# A helical minibinder against B9 domain-containing protein 2

The surface that this binder covers on B9 domain-containing protein 2 combines a face of β-strands, where aromatic and polar side chains mingle, with a largely hydrophobic stretch of helices and loops. The binder, 68 residues long, lays its first helix between these regions and runs its second back alongside the target's helical stretch.

Target sequence: MAEVHIVGTLTGASDFPSSRLSCRWKIVAGTGWRLLEGDAAGVTQVDAPEDSRFTVWSHPIDIHYGTRAVTGWPKLQVQVFRRDWRGRDELYGYGFTHIPSTPGDHTLAIPTWRPVLSFWDELSSSIFGTAAVLKNTDVVHAPADRFRLTTRSMGTVHVEVGVVLRNFEGYGVAM

Starting binder sequence: HLTPEERDDLRLRRNGKTMILAWDLQFAVLELQEAAENGDKADEAAWYAKAVKTLDQLEAAFEDYKAT

The two are predicted to dock like this:
Amino acid sequence: MAEVHIVGTLTGASDFPSSRLSCRWKIVAGTGWRLLEGDAAGVTQVDAPEDSRFTVWSHPIDIHYGTRAVTGWPKLQVQVFRRDWRGRDELYGYGFTHIPSTPGDHTLAIPTWRPVLSFWDELSSSIFGTAAVLKNTDVVHAPADRFRLTTRSMGTVHVEVGVVLRNFEGYGVAM
Amino acid sequence: HLTPEERDDLRLRRNGKTMILAWDLQFAVLELQEAAENGDKADEAAWYAKAVKTLDQLEAAFEDYKAT
């Protein structure tokens, strides 16, 4: 069984139009992957810097996977929330990136998006179109084309990760 | 007294669950397409099931949104 260690820090965020941000994160891997140790999900504290251009979380990521395949490689999903002055959380952006497959230290910059107002006007037709495609079994080329969300770009989430690979020699991966 | 932009922000916050479901559906259909292109039948089946489940949840959430 091959093994992957993912050790790093969800450093912070930049270029969001507001401060008082927290981040919910999750690592998603294919069915051939098994979490051996650590947590594949977490939530940061809220950070409210005077300069709203840069948020600092310094949230640790420490995960150990075992796998039987190189497909379904782990992806990091992030959801950024803004805490209003009443203490309520608002979804402010989301994005994802692949965990690097090369060993060593990496800096990740994850762009984020959120739906715009026209999303609600379009949602009914998007749901109907996606349902029709899934039921008609052309899943390779059609579902993604039919479910399009009108979005705006938000800020960037920054992550530093170290990747350690073990026992990948049988897959032709350099260790 | 709310501006159109402020009203829109309130609607988005009140319907955050629906937005998460919509994004989860988009993610699932992209992963389904990737698994199919890679010939990964186990992941293809798993993401198909996830996409269908998420779509059902989104349909229910959208009908509830329309009712308000």

All structures and changes in binding described here are computed predictions, not measurements. Each mutant is made from, and compared with, the best design so far, called the template. Edits always refer to binder residues.

## The middle of helix 1 and the face of helix 2

The first mutant, W23→F, is predicted to improve binding. In the middle of helix 1, the tryptophan lies against the target's Q77, Y94 and G95. The phenylalanine keeps Y94 but otherwise changes neighbours, settling among the target's L91, W113, R114, P115, L149 and T151. The smaller ring probably fits a mostly hydrophobic pocket that the bulkier indole does not enter. This mutant becomes the template.

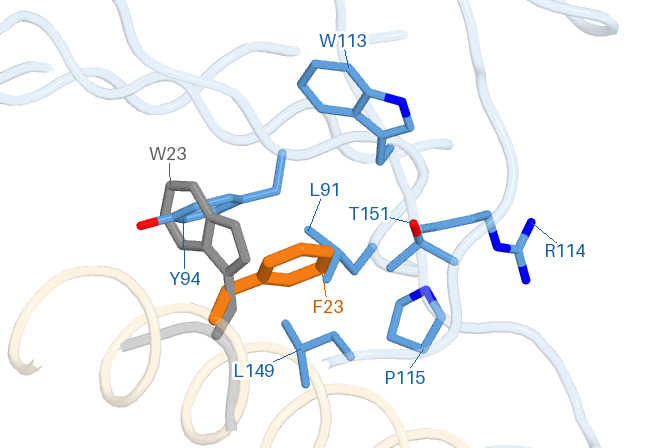
Close-up of W23→F, with the old side chain in gray, the new one in orange and target residues, including L91, Y94, W113 and P115, in blue. In every panel, a dashed line is a polar contact in that particular model; a bond that most other predictions lack is treated as absent in the text.

With Y48→I, in helix 2, predicted binding is essentially unchanged. The tyrosine rests on the target's L134 and hydrogen-bonds to its backbone, whereas the shorter isoleucine, lacking a hydroxyl, finds no lasting partner. Those interactions appear to contribute little on balance. The template keeps Y48.

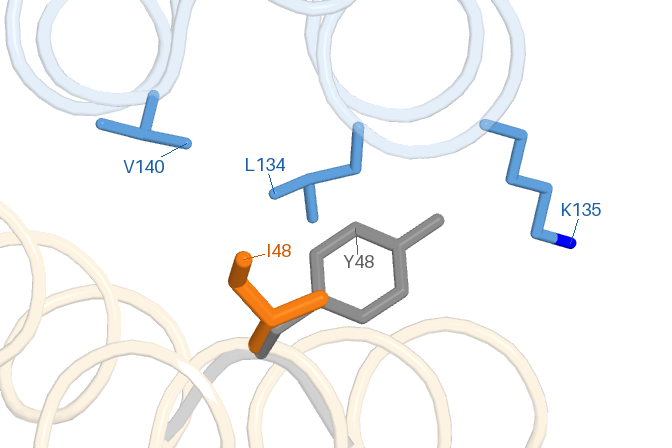
The Y48→I edit beside target residues L134, K135 and V140.

The mutant F23→A is predicted to bind more weakly. Alanine still touches the target's Y94 and W113, but its methyl group cannot reach the rest of the pocket, including L91, P115 and L149. Taken with the tryptophan result, this suggests that the site favors a matched size, with phenylalanine between too large and too small. F23 stays.

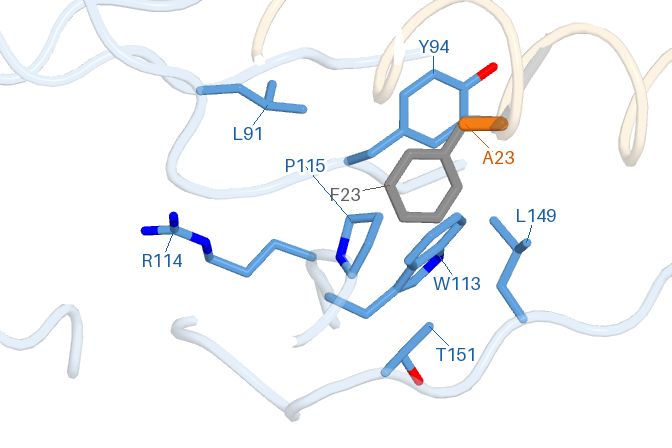
The F23→A edit among target residues including L91, Y94, W113, P115 and L149.

Near the start of helix 2, D43→T is predicted to impair binding. The aspartate sits against the target's loop residues G30 and T31, hydrogen-bonding to both the backbone and side chain of T31. Threonine preserves these bonds and adds a bond through its own backbone, although it packs less against T31 and the binder's F27 loses the target's Q77. These shifts do not clearly explain the result; the lost negative charge or the poor helix propensity of threonine may matter. D43 is retained.

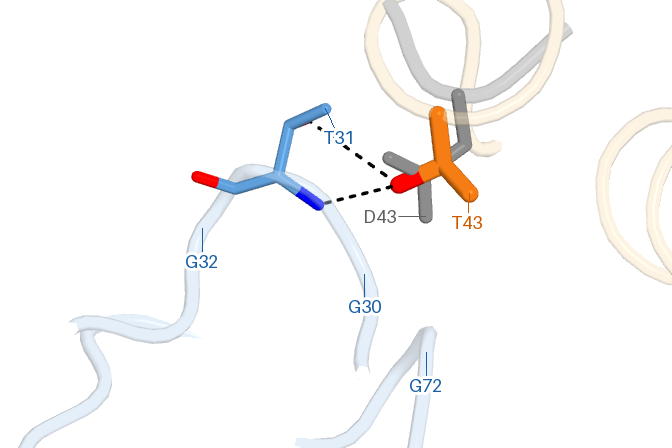
The D43→T edit with target residues G30, T31, G32 and G72.

L55→V leaves the modelled interface about as good as before. Midway along helix 2, leucine meets the target's I127, T130 and A131, while valine meets A131 and L134, and the binder's L25 picks up T130. One set of nonpolar contacts seems to stand in for another, and the edit is not carried forward.

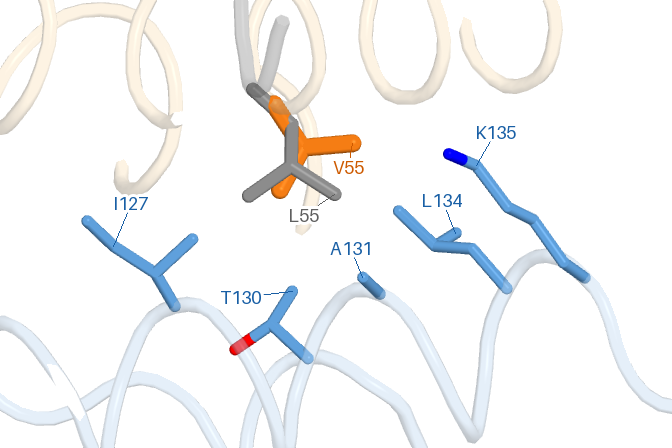
The L55→V edit facing target residues I127, T130, A131 and L134.

The mutant A46→N is predicted to bind about as tightly as the template. This helix 2 alanine only grazes the target's T31. The longer asparagine lies against it but forms no hydrogen bond there, which may be why the closer contact brings no benefit. Alanine remains.

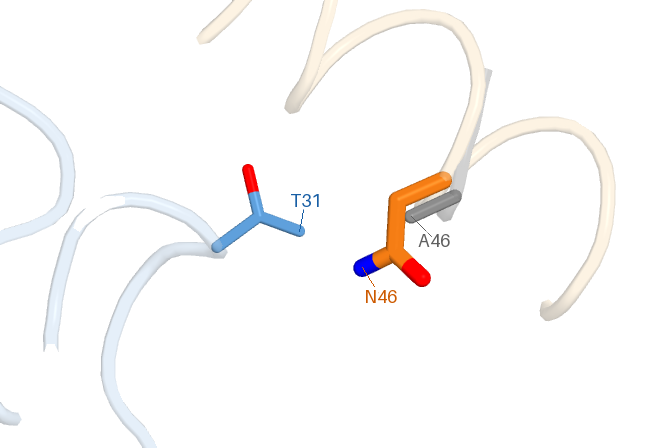
The A46→N edit next to the target's T31.

## Helix 1 and the target's charged side chains

Early in helix 1, L12→M makes no appreciable difference to predicted binding. Leucine contacts the target's R88 and E90, and methionine keeps only R88. Both side chains can lie along the aliphatic stem of an arginine, so the exact shape probably matters little here. The template keeps L12.

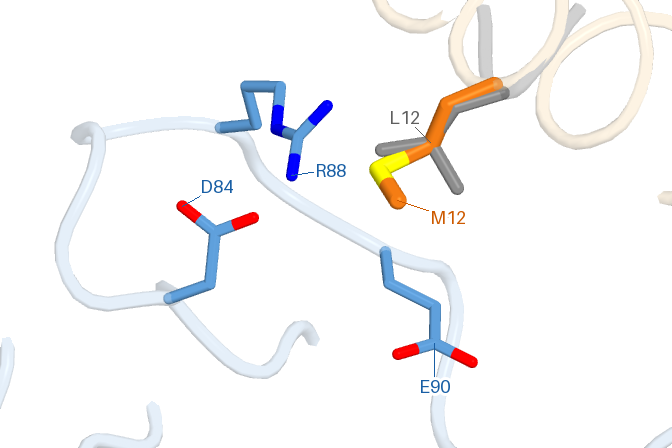
The L12→M edit with target residues D84, R88 and E90.

With E31→D, the modelled interface deteriorates sharply. In the template, this glutamate in the later part of helix 1 lies against the target's K75 and forms a salt bridge with it. The mutant cannot be placed on the target with any confidence, so its contacts are unknown. Aspartate has the same charge but is a methylene shorter and less suited to a helix; a plausible inference is that it cannot hold its carboxylate within reach of the lysine. E31 stays.

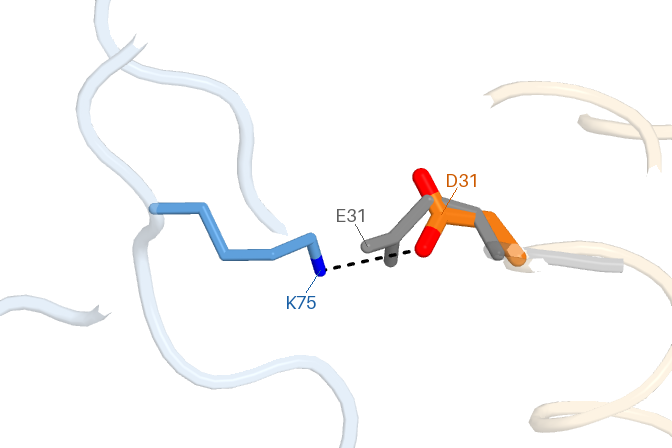
The E31→D edit and the target's K75.

Predicted binding holds steady with E5→F, near the binder's amino terminus. The glutamate forms a salt bridge with the target's R86, and the phenylalanine keeps contact with that arginine without the charge pairing. Either this peripheral salt bridge is worth little or the ring compensates for it. The edit is not kept.

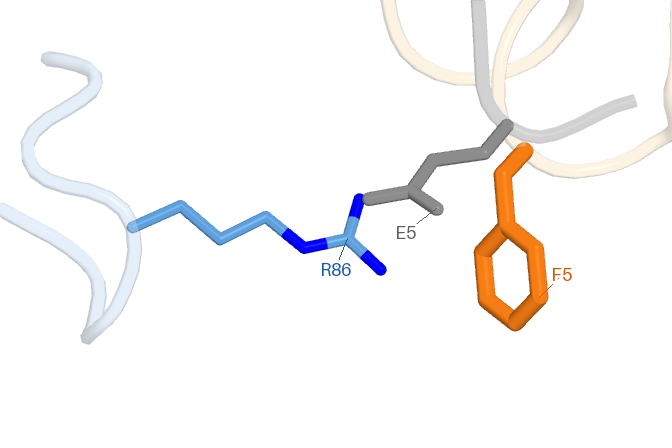
The E5→F edit beside the target's R86.

A turn further along, D8→E is also predicted to be neutral. Both acids merely brush the target's R88, so the extra length creates no firm interaction and the charge is unchanged. The template retains D8.

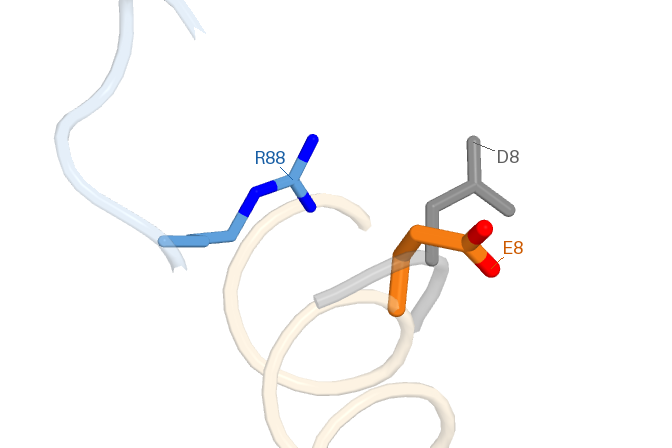
The D8→E edit near the target's R88.

## The hydrophobic surface around the target's F147

The mutant V29→L is predicted to bind more tightly. Valine at this helix 1 position reaches only the target's A144, while leucine extends to T130, L134, P143 and F147 as well. Next door, the binder's L30 gains the target's F96, although the binder's A51 loses L134. The longer side chain probably fills hydrophobic space that valine leaves open, and leucine is also the better helix former. The template now carries F23 and L29.

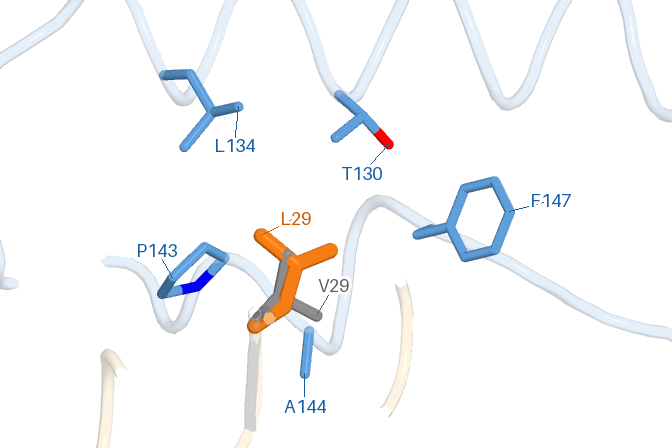
The V29→L edit among target residues T130, L134, P143, A144 and F147.

The modelled interface deteriorates with L58→F, in helix 2. Leucine spans the target's L123, I127 and F147. Phenylalanine keeps L123 and I127 but loses F147, and the binder's A22 and L55 lose the target's F147 and T130, respectively. The rigid ring may be too bulky for this site, displacing its neighbours from the surface. L58 is retained.

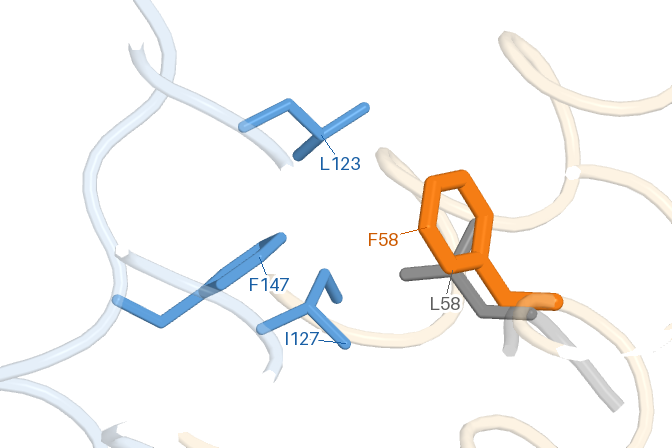
The L58→F edit with target residues L123, I127 and F147.

## The strand beside helix 1 and the rim of the site

G16→N is predicted to improve binding greatly. The glycine in helix 1 has no persistent contact with the target. Asparagine reaches across to a target strand, lying against E90 and hydrogen-bonding to the backbone of D89 and L91. Nearby, the binder's M19 gains the target's F119, and the binder's I20 gains Q79 and L91. An amide can both donate and accept hydrogen bonds, which suits exposed strand backbone, and replacing glycine may also steady the helix. This mutant cannot separate the two effects. N16 joins F23 and L29 in the template.

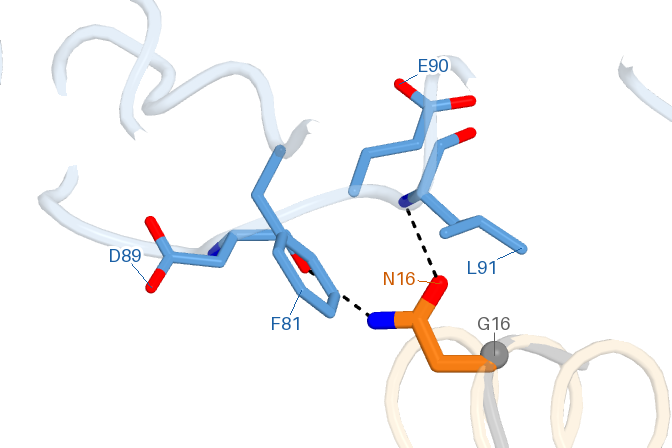
The G16→N edit with target residues F81, D89, E90 and L91.

At the far end of helix 2, Y65→R leaves predicted binding much as it is. Tyrosine and arginine both rest against the target's W120. An indole can partner either an aromatic ring or a guanidinium group, which may explain the tolerance. Y65 remains.

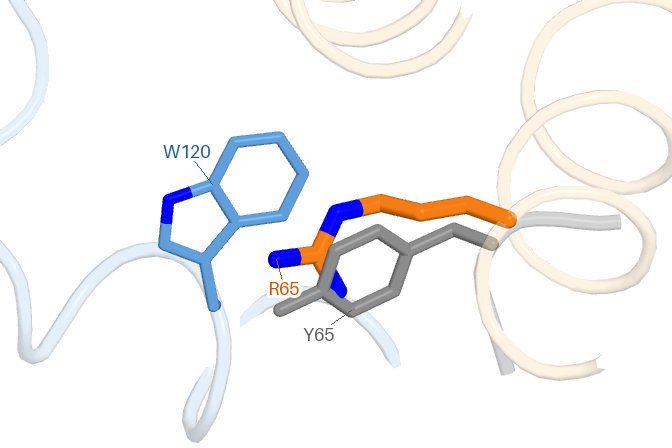
The Y65→R edit beside the target's W120.

With D43→E, the modelled interface neither improves nor deteriorates appreciably. Glutamate reproduces the aspartate's contact with the target's G30 and its hydrogen bonds to T31. Since threonine also makes those bonds yet is predicted to bind more weakly, the position may prefer an acid, or simply disfavor β-branching. The template keeps D43.

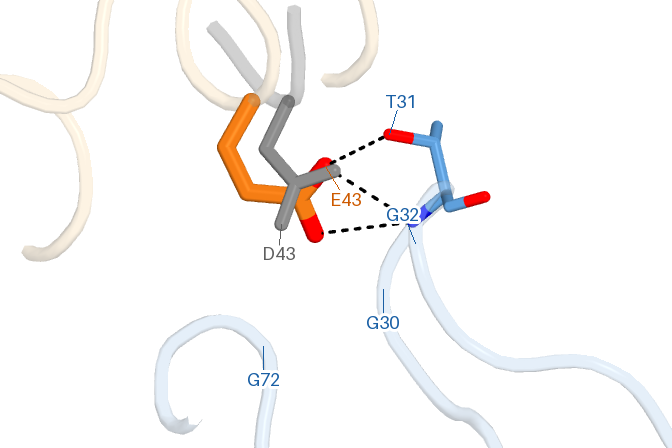
The D43→E edit with target residues G30, T31, G32 and G72.

The mutant D9→S is predicted to bind about as well as the template. Early in helix 1, the aspartate lies against the target's R88, which the smaller, uncharged serine scarcely reaches. That contact appears dispensable, but removing it gains nothing, and D9 stays.

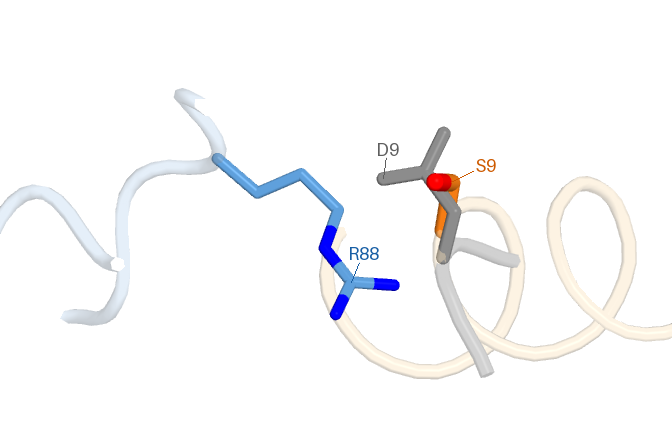
The D9→S edit near the target's R88.

N38→L, at the end of helix 1, has little effect on predicted binding. Asparagine and leucine both touch T71 in a target loop. They are similar in shape and different in polarity, so this rim position seems indifferent to that distinction. The edit is not adopted.

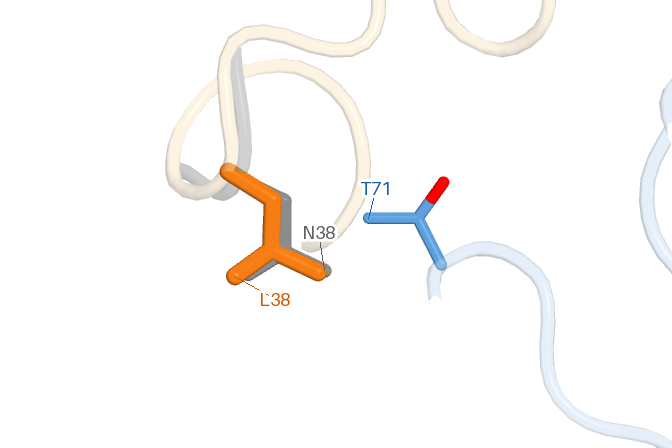
The N38→L edit next to the target's T71.

## The whole interface

The best design of the series is G16→N + W23→F + V29→L. It is predicted to bind far more tightly than the starting design, and its interface is modelled with confidence.

Final binder sequence: HLTPEERDDLRLRRNNKTMILAFDLQFALLELQEAAENGDKADEAAWYAKAVKTLDQLEAAFEDYKAT

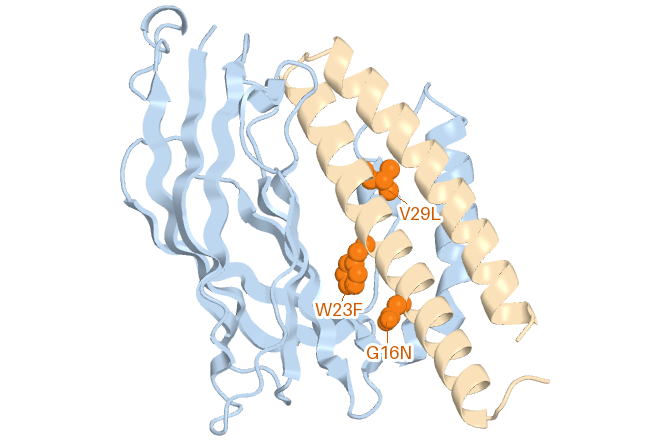
The final complex, with the target in pale blue, the binder in pale orange and the side chains changed by G16→N + W23→F + V29→L as orange spheres.

The predictions favor a binder anchored mainly through helix 1. Position 16 is best served by an asparagine that hydrogen-bonds to the target's backbone at D89 and L91. Position 23 calls for a phenylalanine-sized ring in the target pocket around Y94, W113 and P115, and position 29 for a leucine long enough to reach the target's L134, P143 and F147. Position 31 favors glutamate, paired with the target's K75. On helix 2, the preferences are an acid of either length at position 43, beside the target's T31, and leucine at position 58, against the target's L123, I127 and F147.

The predictions argue most strongly against aspartate at binder position 31 and glycine at 16, and also against tryptophan or alanine at 23, valine at 29, threonine at 43 and phenylalanine at 58. Binder positions 5, 8, 9, 12, 38, 46, 48, 55 and 65 each tolerate the one substitution tried. Predicted binding to this target thus appears to depend less on adding contacts around the rim than on matching side-chain length, size and chemistry at the anchoring positions.